# A minibinder against the KH domain of ribosomal protein uS3

The starting design was a 77-residue minibinder that laid one strand and one helix against the type-2 KH domain of small ribosomal subunit protein uS3 from Alkaliphilus oremlandii. All structures and binding effects described here were computed, not measured.

Target: IRKFVKKKLFLSGVSRIEIERAANNKVKVNVHTAKPGMVIGKGGQGVEDLRKDIEKISKKNVAVNVIEVK

Starting design: SPPAANRIVIPMDESAETMIRKLRRLLEEFPDDPVVRKLAEEVLAELEANPKAKPWDNIPANIALGIAVQDAAAARQ

Here is the predicted structure of the unmutated complex.
Amino acid sequence: IRKFVKKKLFLSGVSRIEIERAANNKVKVNVHTAKPGMVIGKGGQGVEDLRKDIEKISKKNVAVNVIEVK
Amino acid sequence: SPPAANRIVIPMDESAETMIRKLRRLLEEFPDDPVVRKLAEEVLAELEANPKAKPWDNIPANIALGIAVQDAAAARQ
Repeated sequence: IRKFVKKKLFLSGVSRIEIERAANNKVKVNVHTAKPGMVIGKGGQGVEDLRKDIEKISKKNVAVNVIEVK
Repeated sequence: SPPAANRIVIPMDESAETMIRKLRRLLEEFPDDPVVRKLAEEVLAELEANPKAKPWDNIPANIALGIAVQDAAAARQ
């Protein structure tokens, strides 16, 4: 339940997500958000959880970048 | 790295109806790609079961679908 609630707050300020294909099974995911602290989370745990979830499904080497939108 | 910075954009305020249309178009565009089919059908089923669903309700699956589409498009080149 805490994870589900955190996911909704995590994305509340997110306006768009860009997926950049890179060489050798690597993918960059750019999360554009008005609330970067909400996406990154305490100690970076929010962005790390997202990265792991995407890797699990996609089978890619994933990097997640958080980009502030004003 | 792709020369056009192959990017797929997921707008976070997109309606379920628009998402459903895009997903059906993807299934038509990549009919023989098993990864695109699996992920698109999963997301489509969730949207059809819950008309209030938003892209953020299953964001890792939506991102993984975008990745699969990029791979499928690149394979056609």

The binder's first strand and its flanking loops formed backbone hydrogen bonds with the target strand running from Ser15 to Arg21. Alongside, the binder's third helix set Ile59, Ile63 and Ile67 into a hydrophobic groove between the target's sheet and helices. Each variant was made from the reference, meaning the best design so far, and compared with it.

## The paired strand and the groove helix

The first variant carried V9T, at a strand valine that rested against target Arg16. Its predicted grip was unchanged. Threonine, similar in shape, kept that contact, and the starting design remained the reference.

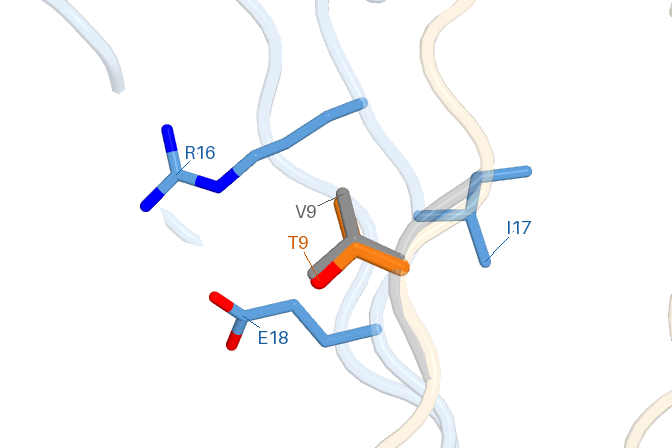
V9T, with the old side chain in gray, the new one in orange, and target Arg16, Ile17 and Glu18 in blue. Only one of the repeated predictions is pictured each time, with dashes for its possible hydrogen bonds; the text follows the consensus of the predictions, so the two can differ.

I63L and I67V were made together. Binder Ile63 had touched target Ile17, Ile19, Val29 and Ile54, while Ile67 met target Val27, Ser58 and Lys60. The complex was predicted to be far looser than with the reference. No reliable binding arrangement emerged, so contacts could not explain the loss. Both replacements were hydrophobic, suggesting that shape mattered at one or both sites.

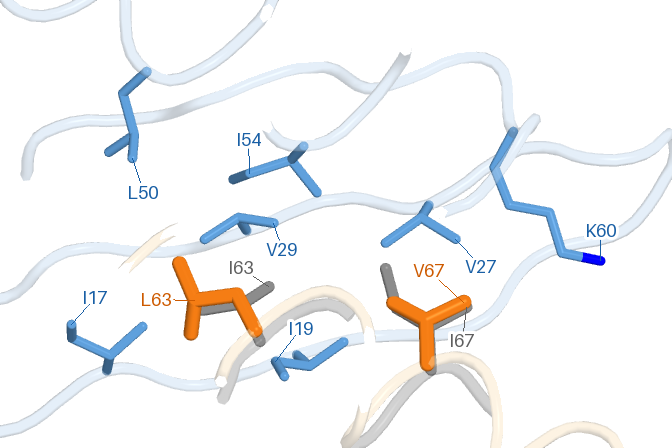
I63L and I67V among target Ile17, Ile19, Val27, Val29, Ile54 and Lys60.

N6M and Q70F replaced binder Asn6, whose backbone bonded to that of target Arg21, and Gln70, which lay against target Ile19 and Arg21 and hydrogen-bonded to the Ile19 backbone. Predicted affinity worsened. Phe70 contacted target Ile19, Glu20 and Arg21, which Met6 only grazed, and binder Arg7 stopped packing against target Glu20. Both hydrogen bonds were gone, a plausible cause, though neither mutation could be blamed alone.

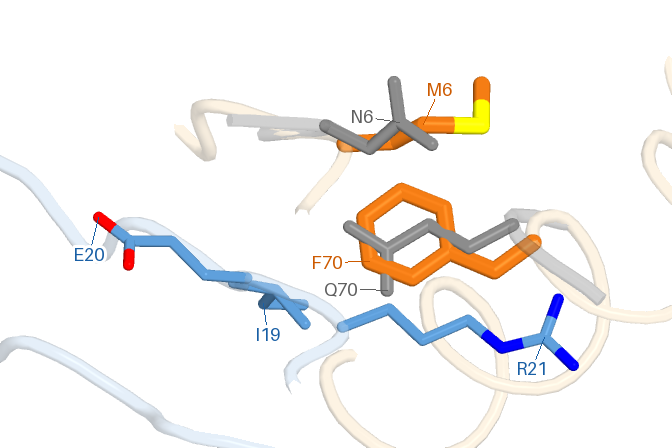
Q70F and N6M beside target Ile19, Glu20 and Arg21.

D71E lengthened a helix aspartate that formed salt bridges with target Arg21 and Lys60. The modelled grip stayed as it was. Glutamate kept both bridges, probably because these flexible partners could accommodate a longer acid.

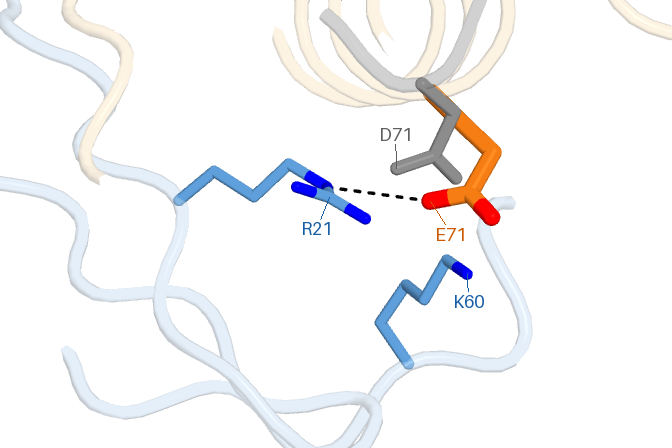
D71E with target Arg21 and Lys60.

I67K and Q70M replaced the isoleucine against target Val27, Ser58 and Lys60 and the glutamine bonded to target Ile19. The computed complex was much looser. Binder Lys67 still reached target Val27 but placed a positive charge beside target Lys60, while Met70 touched target Ile19 and Glu20 without the hydrogen bond. Repulsion and the missing bond may have outweighed new contacts from binder Ala5 to target Arg21 and binder Pro60 to target Ile54.

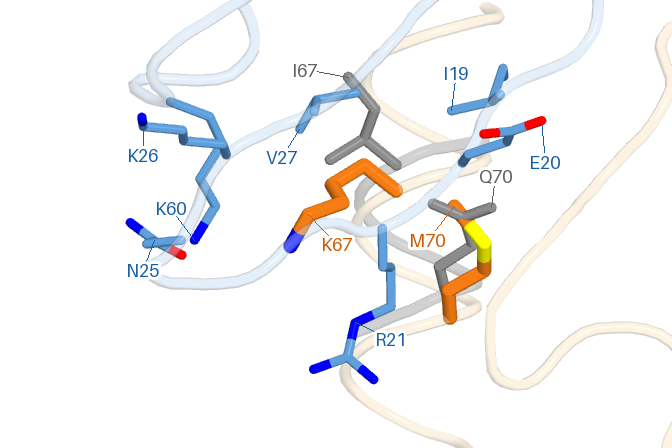
I67K and Q70M near target Ile19, Glu20, Arg21, Val27 and Lys60.

V9E put an acid in place of the valine beside target Arg16. Predicted affinity was maintained. Glu9 formed a salt bridge with that arginine but also lay against target Glu18, so attraction and repulsion may have cancelled.

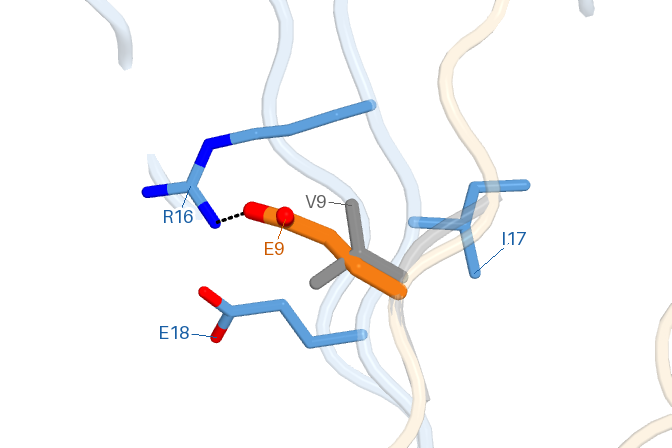
V9E opposite target Arg16, Ile17 and Glu18.

N6S shortened the loop residue paired with target Arg21. The binder was expected to hold about as firmly as before. Serine kept the hydrogen bond, which involved only backbone atoms and apparently did not need asparagine.

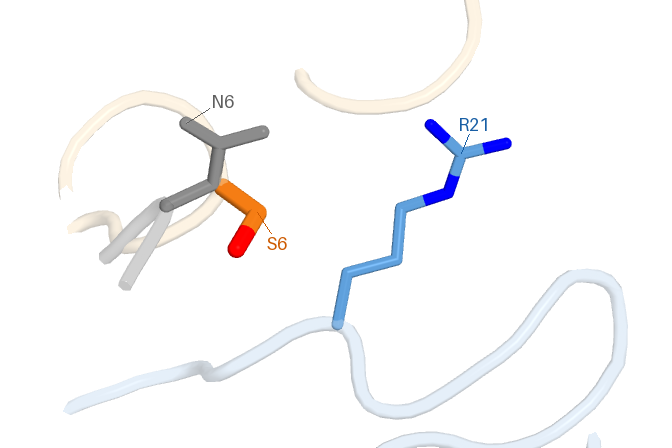
N6S next to target Arg21.

## The groove centre and its flanks

I63T placed a smaller, more polar residue where isoleucine had met target Ile17, Ile19, Val29 and Ile54. The complex was predicted to be tighter, and this variant became the reference. Thr63 kept all those partners except Ile17, which binder Met12 also lost. Meanwhile binder Trp56, Ile59 and Pro60 gained contacts with target Ser12, Val14 and Leu50, respectively. Threonine retains isoleucine's beta branch with less bulk, which may have let the helix settle more favorably.

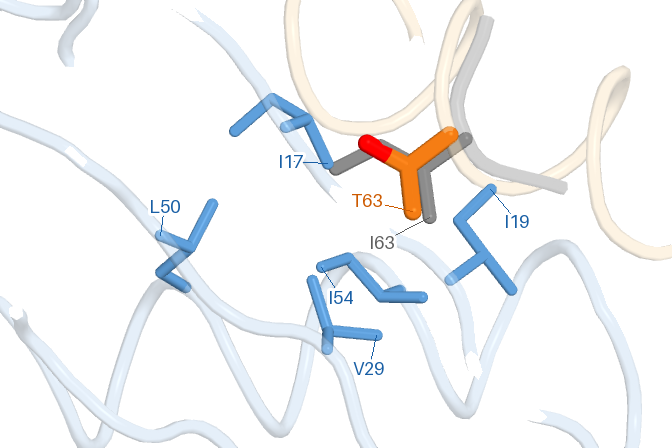
I63T among target Ile17, Ile19, Val29, Leu50 and Ile54.

I8L and W56V came next. Binder Ile8 had paired with target Ile19 through its backbone, and loop residue Trp56 had leaned on target Leu11 and Ser12. Predicted affinity improved, and both mutations joined I63T in the reference. Leu8 kept the backbone bond and added side-chain packing against Ile19, whereas Val56 only brushed the target. Binder Met12 also picked up target Arg16 and Ile17. Better packing along the strand was a plausible explanation, but neither mutation was tested alone.

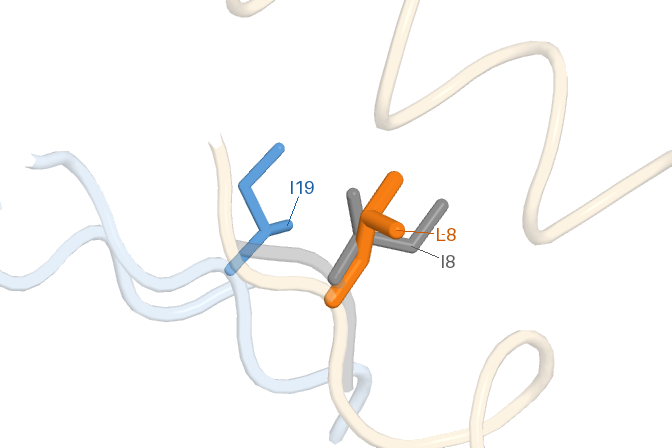
I8L beside target Ile19.

## The N-terminal loop and the helical contacts

N6Q lengthened the amide side chain of the residue paired with target Arg21. The predicted grip did not change. Like serine, glutamine preserved the backbone bond, which seemed to be this position's main contribution.

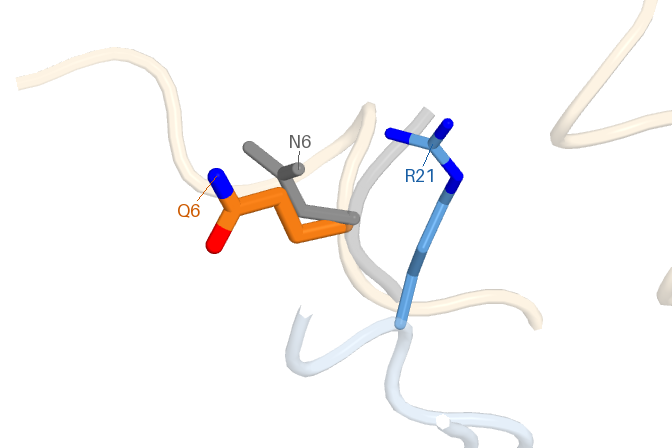
N6Q next to target Arg21.

D71E was tried again on the updated reference, where binder Asp71 still bridged target Arg21 and Lys60. The modelled complex was about as tight as before. This time glutamate kept only the Lys60 bridge, suggesting that the second was dispensable here.

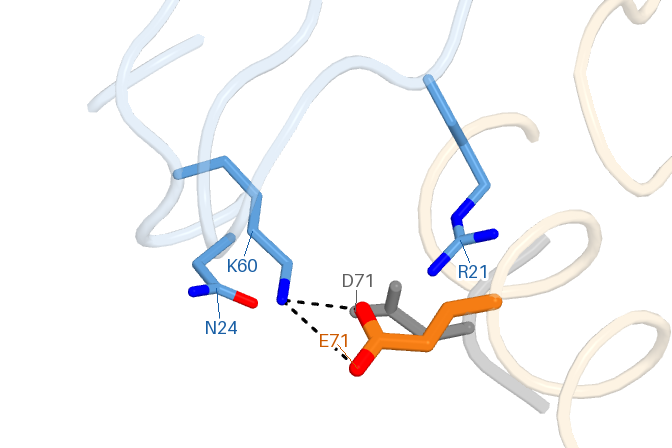
D71E with target Arg21, Asn24 and Lys60.

A5E and P60V changed binder Ala5, which had no lasting target contact, and Pro60, which sat early in the third helix against target Leu50 and Asp53. Computed affinity held level. Glu5 stayed unengaged, and Val60 met target Asp53, Ile54 and Ile57. Binder Ile10 and Val56 gained packing, but Ile59 lost some and Arg7 lost its bridge to target Glu20, so the changes may have balanced.

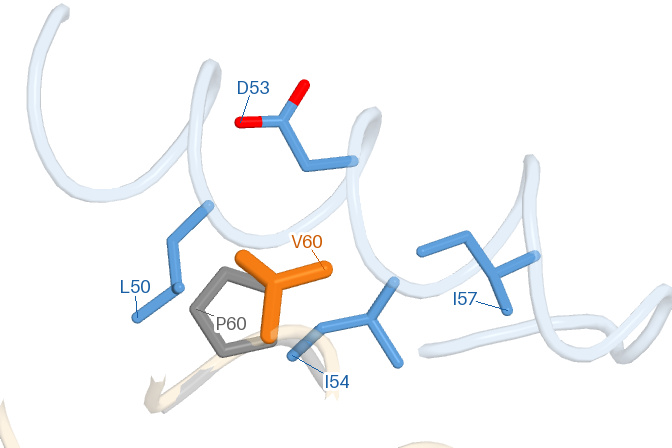
P60V facing target Leu50, Asp53, Ile54 and Ile57.

I67L moved the branch point of a side chain that by then touched target Ile19, Val27, Ser58 and Lys60. The predicted grip loosened sharply. Leu67 kept Ile19 and Val27 but exchanged the other two for target Arg21. Binder Thr63 lost target Val29, and Gln70 bonded to target Arg21 instead of the Ile19 backbone. Despite some new packing early in the helix, leucine's shape seemed to disturb its seating in the groove.

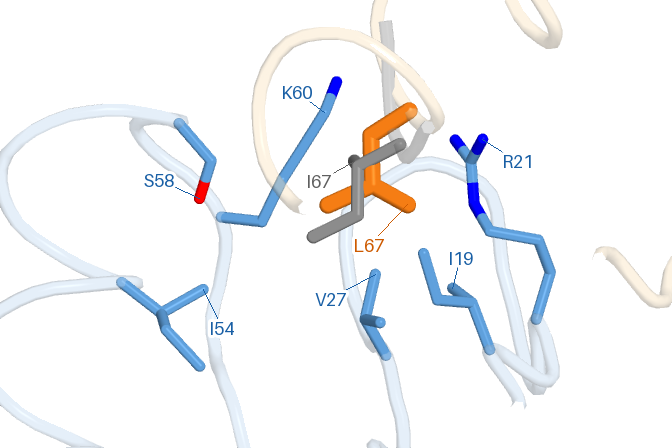
I67L among target Ile19, Arg21, Val27, Ile54, Ser58 and Lys60.

A5G removed the methyl group of a loop alanine with no stable target partner. The complex was predicted to be about as tight as with the reference. Gly5 skimmed target Arg21 and binder Asp57 lost contact with target Lys8, both apparently minor changes.

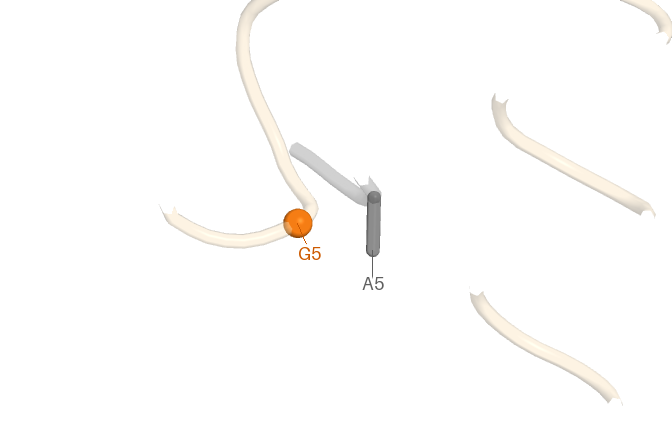
A5G, with no target residue near enough to be drawn.

N6K and L39W replaced the asparagine paired with target Arg21 and a leucine in the binder's second helix that rested on target Ile57. Predicted affinity fell steeply. The binder shifted, and neither new residue held a steady contact. Binder Pro60 lost target Leu50, and Ile67 lost target Ser58. Tryptophan may have been too bulky, or lysine repelled by target Arg21, but the variant did not separate these possibilities.

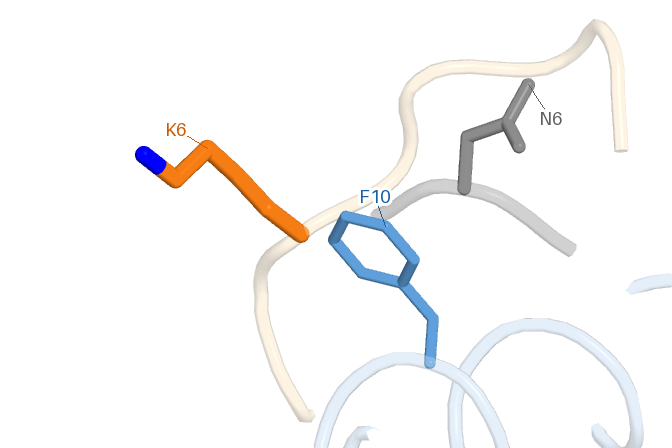
N6K, with the old binder overlaid on the new pose and target Phe10 drawn.

P60S replaced the proline against target Leu50 and Asp53. The modelled grip was preserved. Ser60 retained only Asp53, while binder Val56 gained target Leu11 and Ile59 lost target Val14. Together with the valine variant, this suggested that the proline ring was not essential.

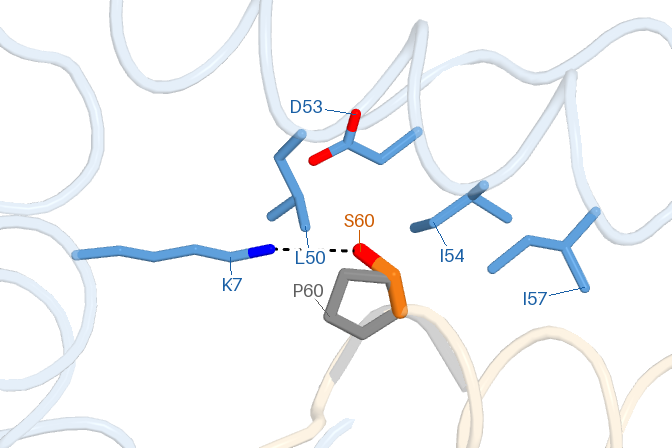
P60S near target Lys7, Leu50, Asp53, Ile54 and Ile57.

## The whole interface

The best design carried I63T, I8L and W56V, and was predicted to bind far better than the start, with a confidently modelled interface.

Final design: SPPAANRLVIPMDESAETMIRKLRRLLEEFPDDPVVRKLAEEVLAELEANPKAKPVDNIPANTALGIAVQDAAAARQ

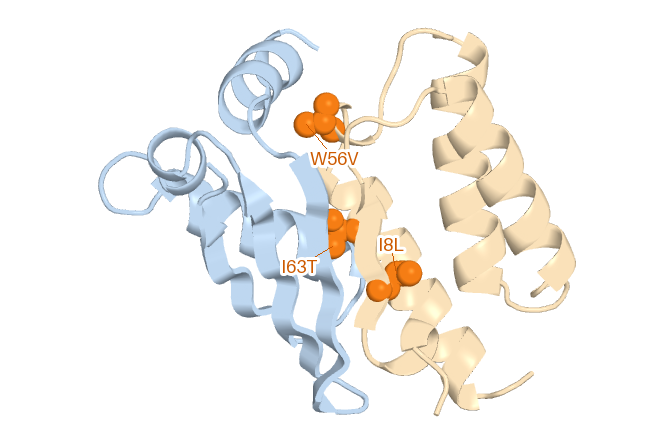
The final complex, with the target pale blue, the binder pale orange and side chains that differ from the start as orange spheres.

The predictions favored a binder that extended the target's sheet through backbone bonds at positions 6, 8, 10 and 12, with hydrophobic Leu8 and Met12 packing alongside and Arg7 bridging target Glu18 and Glu20. In the groove they favored small, beta-branched threonine at binder position 63 and isoleucine at 67, with Leu39, Ile59 and Ala64 supplying the surrounding hydrophobic contacts. Binder Gln70 provided a hydrogen bond to the target Ile19 backbone, and either acid at 71 paired with target Lys60.

Binder positions 5, 9 and 60 tolerated the replacements tried, and position 6 accepted neutral polar residues. The predictions argued most clearly against changing Ile67, since every variant that did so fared far worse, even with leucine alone. They also disfavored the variants that replaced Gln70 with a hydrophobic residue or combined Lys6 with Trp39, although that evidence came only from double mutations.